Reshaping an antibody interface with a DsrH/TusB family protein

The antibody Fv covers a mixed surface of loops, strands and helix on its target, a DsrH/TusB family sulfur metabolism protein from Gammaproteobacteria. All structures here are computed, and every verdict on binding is a prediction from a modelled interface, not a measurement.

Target sequence: MILFNLINPAADLTELAQLCTPADTVLLRQDAVYLVLQPSLPFTCRVLALSSDLAWRNLAKPAHIQLINTQEWVQLTAAANKSILWR

Starting design: VH: EVQLLESGPGLVKPSQTLSLTCTVSGGSVSNITLVWSWIRQHPGKGLEWIGYITARGTTDYNPSLKSRVAMSVDTSKNQFSLTLSSVTAADTAVYYCARIGGQPWEDKIWGQGTLVTVSS VL: DIQMTQSPSSLSASVGDRVTIACRASQSVAFFLNWYQQKPGKAPKLLIYAASNLHSGVPSRFSGSGSGTDFTLTISSVRPEDFATYFCQQDFDVPLTFGQGTKVDIK

Modelled complex:
């Protein structure tokens, strides 16, 4: 499992969608949490968002994207083969 | 409501190719965010994941079966399919199609299962 | 491959008993663990997803706990309809793998 940390909502989502597999995870962090406002994202992989980054931006809990806390983020990072920062 | 239904021959002779098709209703196999799995269960035993396929045709197969397995998706018929070559009696099992292996929070949807017997 | 080991392989319980089933992964699966119930001749039915989340329509007597490598399914007070086989399954990495099952029988 590769953990892709997406931090820029303007990043090329098409390239990321082609690279990630269903066994991988995209974690929306920082300003990329604004992507929860879109009705769908192009990823085959798992999509999660960091709850503290939504709360800081006054974003409502989305119906379609699971939120995780910092402890869950630590667990995910420790279990991953790689953790990548996607710009 | 999404439903999955397996179809194919219930009896296959040794050394032949087992072919199964899963028909999806109430949902679409062309959804690029979903994965479509085949799982089997030998009589009185546990479950074995065979592999999955995506709408784009990307596959991943259980290494124990990889040399004999192929999967395909037919978006026009809203179906996905499994072939398993060179079967033996050890391949006798109930075969399930399922929507599992995608988002952890998505509903795990299983077909009813179909028994495939490999016998001379 | 991530091996999933359940214990016990079988158990006997009386109606009203508390039942616990353990599942151990050979390496961390974080929280990506599902629990299924299977009755003879039926497909597996999802009970718990992502280690601890109760699936819609599943009675609250079922609960899941754990993370990483060690997980537990608990039935707080067993009912007659709960006599079945239970499987854990990880969806952290491929190949997707299942525990060998735990048969819960009436005592």
């Amino acid at each position: 499992m590769i953990l892709f940390n997406l931090i820029n909502p303007a990043a090329d989502l098409t390239e990321l969608a082609q690279l990630c597999t269903p066994a991988d995870t995209v974690l929306l962090r920082q300003d990329a949490v604004y992507l929860v406002l879109q009705p769908s994202l192009p990823f085959t992989c798992r999509v999660l968002a960091l709850s503290s980054d939504l709360a800081w931006r006054n974003l409502a809990k989305p119906a379609h994207i699971q939120l995780i806390n910092t402890q869950e983020w630590v667990q995910l990072t420790a279990a991953a083969n790689k953790s990548i920062l996607w710009r | 409501e999404v439903q999955l239904l397996e179809s194919g021959p219930g009896l296959v002779k040794p050394s032949q190719t087992l072919s199964l098709t899963c028909t999806v209703s109430g949902g679409s196999v062309s959804n690029i965010t979903l994965v479509w799995s085949w799982i089997r269960q030998h009589p009185g035993k546990g479950l074995e994941w065979i592999g999955y396929i995506t709408a784009r045709g990307t596959t991943d197969y259980n290494p124990s079966l990889k040399s004999r397995v192929a999967m395909s998706v037919d978006t026009s018929k809203n179906q996905f399919s499994l072939t398993l070559s060179s079967v033996t009696a050890a391949d006798t099992a109930v075969y399930y199609c399922a929507r599992i292996g995608g988002q952890p929070w998505e509903d795990k949807i299983w077909g009813q299962g179909t028994l495939v017997t490999v016998s001379s | 491959d991530i091996q999933m080991t359940q214990s016990p392989s079988s158990l006997s319980a009386s109606v009203g008993d508390r039942v616990t089933i353990a599942c151990r992964a050979s390496q961390s699966v974080a929280f990506f663990l599902n629990w299924y119930q299977q009755k003879p001749g039926k497909a597996p039915k999802l009970l718990i997803y992502a280690a601890s989340n109760l699936h819609s329509g599943v009675p609250s007597r079922f609960s899941g706990s754990g993370s990483g490598t060690d997980f537990t399914l608990t039935i707080s007070s067993v009912r007659p309809e709960d006599f079945a086989t239970y499987f854990c399954q990880q969806d952290f990495d491929v190949p997707l793998t299942f525990g060998q099952g735990t048969k819960v029988d009436i005592k």

Numbering is sequential along each chain. Antibody residues are marked VH or VL, and unmarked residues are the target's. Initially, VH meets the loop prolines P22 and P42 and the strand around R46, while VL reaches the helix bearing E72 and L76, as well as M1 and R46.

The first candidate combines VH Q103D and VL F31D. The glutamine hydrogen-bonds to the backbone of C45 and V47 and rests against R46, while the phenylalanine contacts E72. The pair is predicted to destabilize the complex greatly. No reliable pose emerges, although an aspartate beside E72 could plausibly be repelled. Neither swap can be blamed alone.

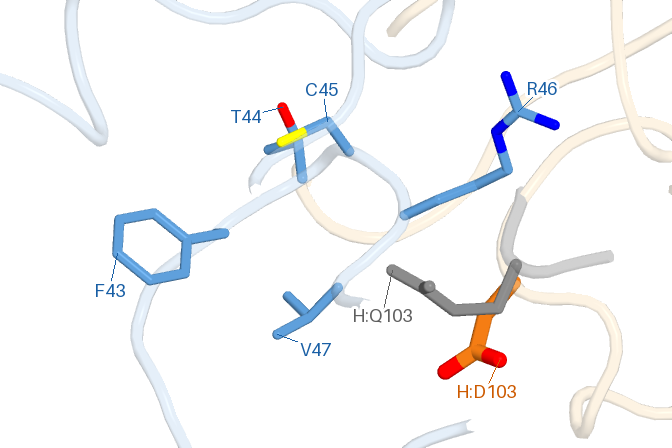
VH Q103D near C45, R46 and V47, with the old side chain gray, the new one orange and target residues blue. Here and below, any dashes link polar atoms that lie close in one sampled model; the discussion ignores those that don't recur across predictions.

VH V35F and VL F31H replace residues touching P22 and E72, respectively. Judged against the starting design, this candidate's predicted hold is far looser. Its placement is too uncertain for contacts to explain why.

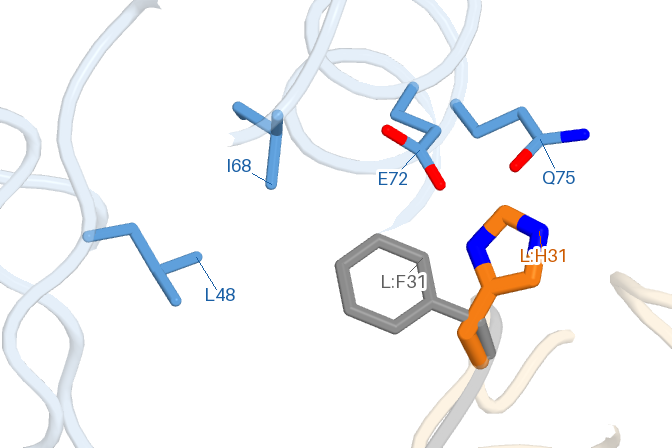
VL F31H laid onto the earlier pose, near L48, I68, E72 and Q75.

VH K108Q changes a CDR-H3 residue with no persistent target contact. Its computed effect is to improve binding greatly, making it the current lead. The glutamine also makes no lasting contact, but VH G102 gains a backbone hydrogen bond with T44, VH T33 meets P42, and VH W105 replaces VH Q103 and VH P104 against R46. VH Q103 also releases V47. Removing a positive charge may let the loop settle differently near the arginine.

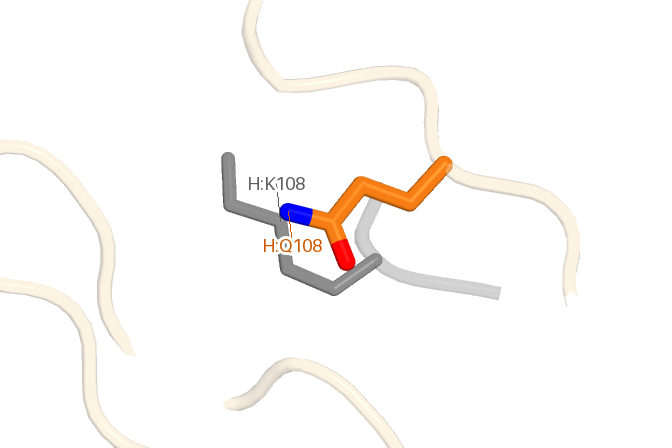
VH K108Q, with no target residue close enough to draw.

VH G102K replaces the glycine now bonded to T44. The swap destabilizes the modelled complex relative to the current lead. The bond disappears and lysine lies against C45 and R46, where like charges probably repel.

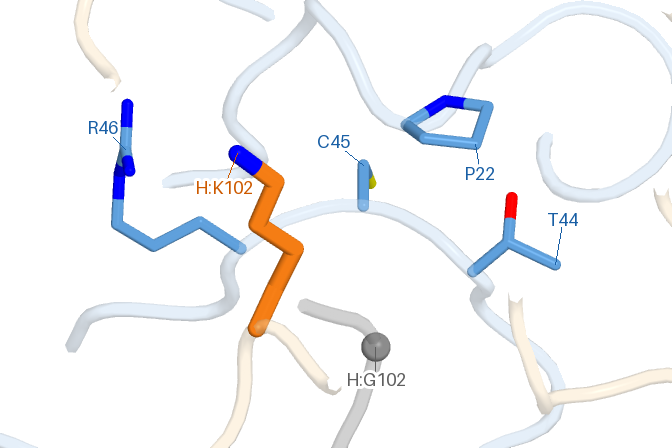
VH G102K near T44, C45 and R46.

VH G102I puts an uncharged, branched side chain at the same T44 contact. Against the current lead, its expected hold is much looser. Isoleucine touches C45, but the hydrogen bond is gone and VH W105 leaves R46. Charge alone therefore cannot explain this position's sensitivity.

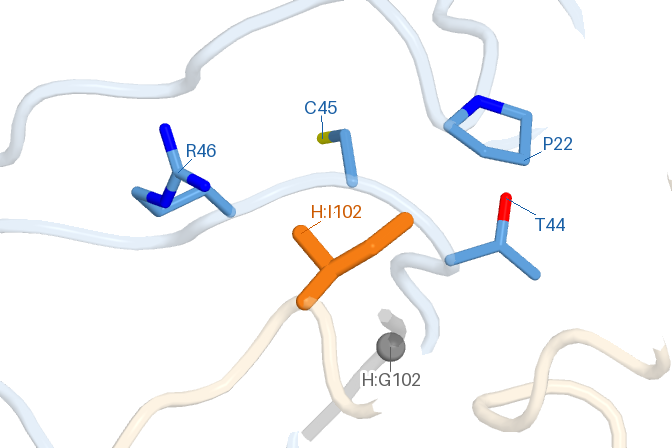
VH G102I near T44, C45 and R46, with the old binder laid onto the new pose.

VH Y52D exchanges the CDR-H2 ring resting on P22 for a short acid. The change reduces predicted binding. Aspartate only grazes the proline, and VH T54 loses it too, although the VL D91 backbone gains a hydrogen bond to R46. The proline ring probably prefers a broad aromatic partner.

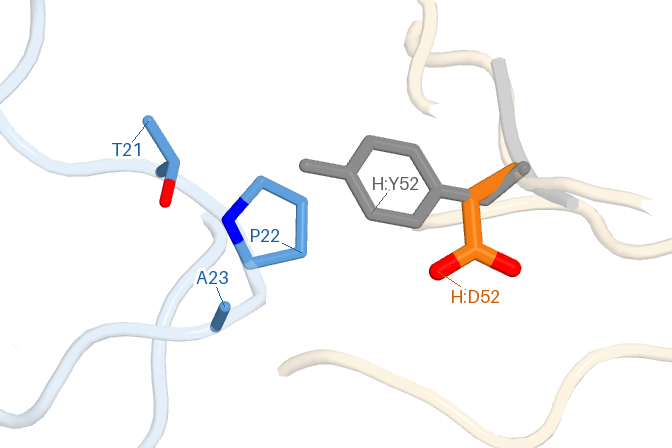
VH Y52D near T21, P22 and A23.

VH G102V substitutes a smaller branched residue for the glycine bonded to T44. The computed outcome is a less stable complex. Valine touches P22, T44, C45 and R46, and VH Q103 recovers its bond to V47, but the T44 bond and the contact of VH W105 with R46 vanish. Lysine, isoleucine and valine all fare worse, suggesting that the loop needs glycine's small size or backbone freedom.

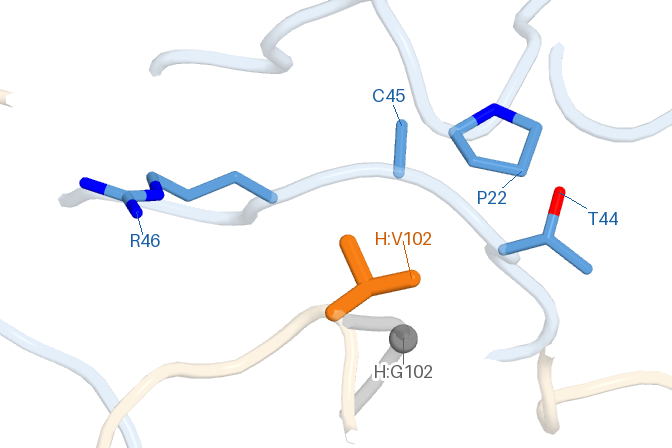
VH G102V near P22, T44, C45 and R46.

VH T33I and VL D93N alter a CDR-H1 contact with P42 and a CDR-L3 hydrogen bond to the M1 backbone. The predicted hold is firmer, and both swaps join the current lead. Isoleucine reaches F43 as well as P42, asparagine keeps the M1 bond, and VH P104 meets H64. Broader nonpolar packing may help, but its effect cannot be separated from that of removing the charge.

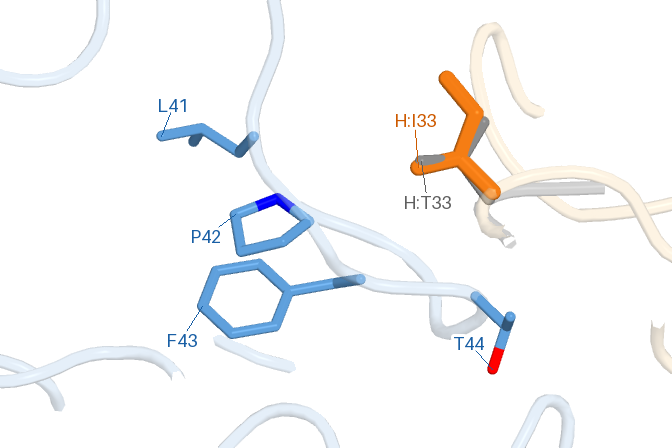
VH T33I near P42 and F43.

VH G101L adds a side chain where CDR-H3 has no stable contact. It does essentially nothing to predicted binding and is set aside. Leucine meets P22 and VH W105 meets Q66, perhaps offsetting the lost contacts of VH T54 with P22, VH G102 with T44 and VH P104 with H64.

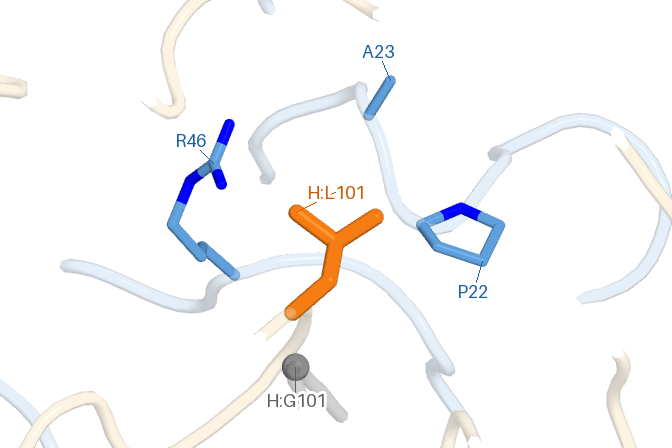
VH G101L near P22, A23 and R46.

VH I32V shortens a CDR-H1 residue that only brushes T44. It leaves the modelled complex about as stable and is not kept. Valine's contact is equally faint, so the missing methyl group probably contributes little.

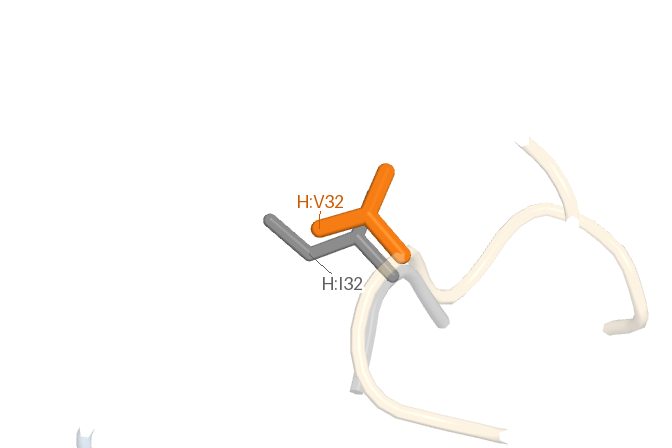
VH I32V, with no target residue within drawing range.

VH P104N and VL H55K replace a proline lying against H64 and a CDR-L2 histidine without lasting contact. The expected hold is neither firmer nor looser, so the current lead stands. Asparagine skims H64, the VH G102 backbone bond moves from T44 to R46, and VH Q103 engages L41 and V47. Meanwhile VH W105 loses C45 and VL F31 loses L48, so gains and losses may cancel.

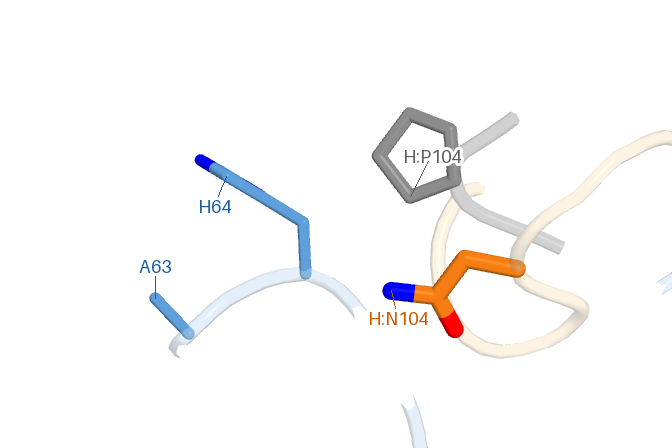
VH P104N near A63 and H64.

The next candidate pairs VH G101L with VH P104N, replacing the glycine without steady contact and the proline against H64. Together they improve predicted binding, and both enter the current lead. Asparagine now hydrogen-bonds to the H64 backbone, while leucine merely brushes P22 and R46. VH G102 bonds to R46 instead of T44, VH Q103 pairs with the V47 backbone, and VH W105 trades C45 for L48. Neither swap brings a gain in its earlier setting, which suggests that they cooperate in seating the loop along the strand.

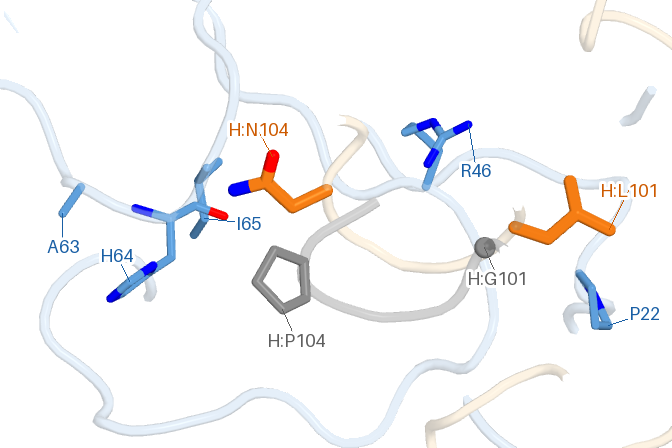
VH P104N and VH G101L near P22, R46 and H64.

VL N53V changes a CDR-L2 residue in glancing contact with Q66. Computed stability is essentially unchanged, and the swap is dropped. Valine remains just as peripheral, which probably explains the indifference.

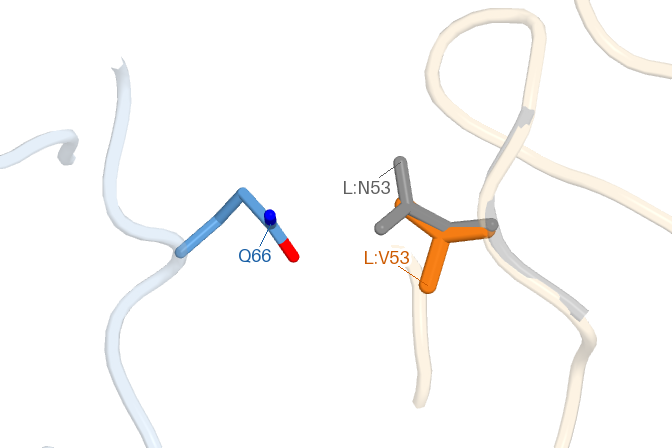
VL N53V near Q66.

VH Y52I and VL Y49W replace the tyrosine on P22 and a framework tyrosine that grazes Q66. Judged against the current lead, the predicted hold is looser, even though isoleucine retains P22 and tryptophan settles against Q66. A preference for an aromatic ring at VH 52 would fit both this and the aspartate result, but the tryptophan may also be responsible.

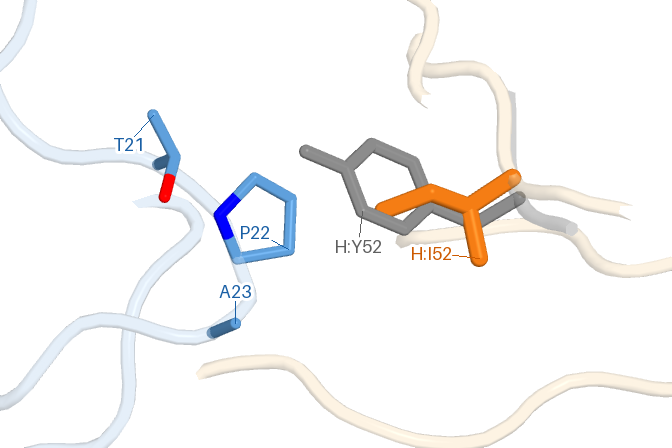
VH Y52I near T21, P22 and A23.

VH I100F enlarges a CDR-H3 residue that scarcely reaches R46. It does essentially nothing to computed binding and is not retained. Phenylalanine finds no steady partner, though VH L101 closes onto P22, so this position seems to contribute little directly.

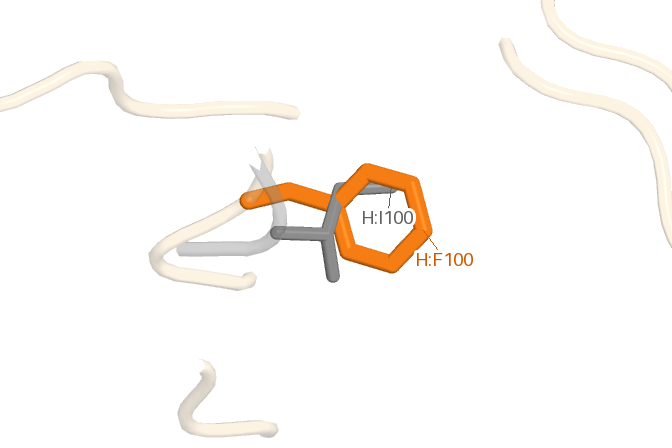
VH I100F, with no target residue near enough to show.

VH I33L rearranges the side chain covering P42 and F43. The modelled complex is about as stable, and the current lead stays. Leucine keeps only P42, suggesting that the F43 contact is dispensable.

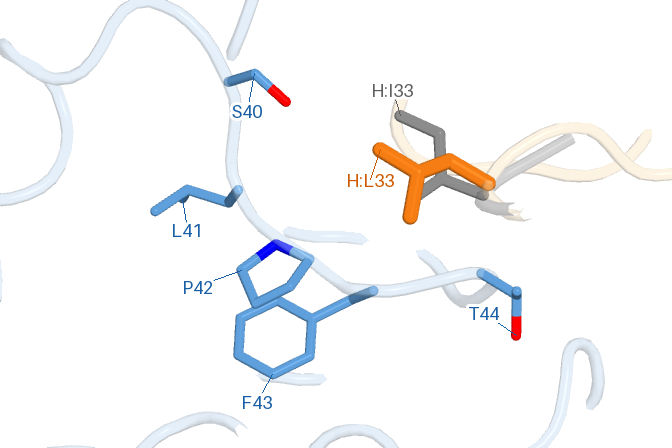
VH I33L near L41, P42 and F43.

The best design overall carries VH T33I, G101L, P104N and K108Q together with VL D93N. It has a confidently modelled interface and is predicted to bind far better than the start.

Final design: VH: EVQLLESGPGLVKPSQTLSLTCTVSGGSVSNIILVWSWIRQHPGKGLEWIGYITARGTTDYNPSLKSRVAMSVDTSKNQFSLTLSSVTAADTAVYYCARILGQNWEDQIWGQGTLVTVSS VL: DIQMTQSPSSLSASVGDRVTIACRASQSVAFFLNWYQQKPGKAPKLLIYAASNLHSGVPSRFSGSGSGTDFTLTISSVRPEDFATYFCQQDFNVPLTFGQGTKVDIK

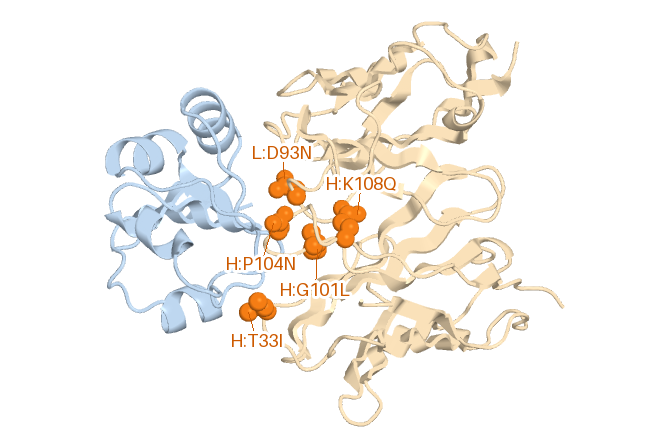
The whole final complex, with the target pale blue, the binder pale orange and side chains that differ from the start as orange spheres.

The predictions favor a CDR-H3 that follows the target's exposed backbone. This means glycine at VH 102, amide side chains at VH 103 and VH 104 bonding to the backbone of L41, F43 and H64, and tryptophan at VH 105 across R46, L48 and Q66. The asparagine at VH 104 is favored in company with leucine at VH 101, and glutamine is strongly preferred to lysine at VH 108 despite making no steady contact.

Around that loop, the favored design presents an aromatic ring at VH 52 and valine at VH 35 to P22, and an aliphatic side chain at VH 33 to P42. VL F31, VL F32 and VL F92 cover the helix, VL D91 forms a salt bridge with R46, and VL N93 bonds to the M1 backbone, although none of these VL contributions is tested alone. The predictions argue against adding a side chain at VH 102 or an acid at VH 52 and, on the evidence of paired swaps only, against disturbing VH V35, VH Q103 or VL F31.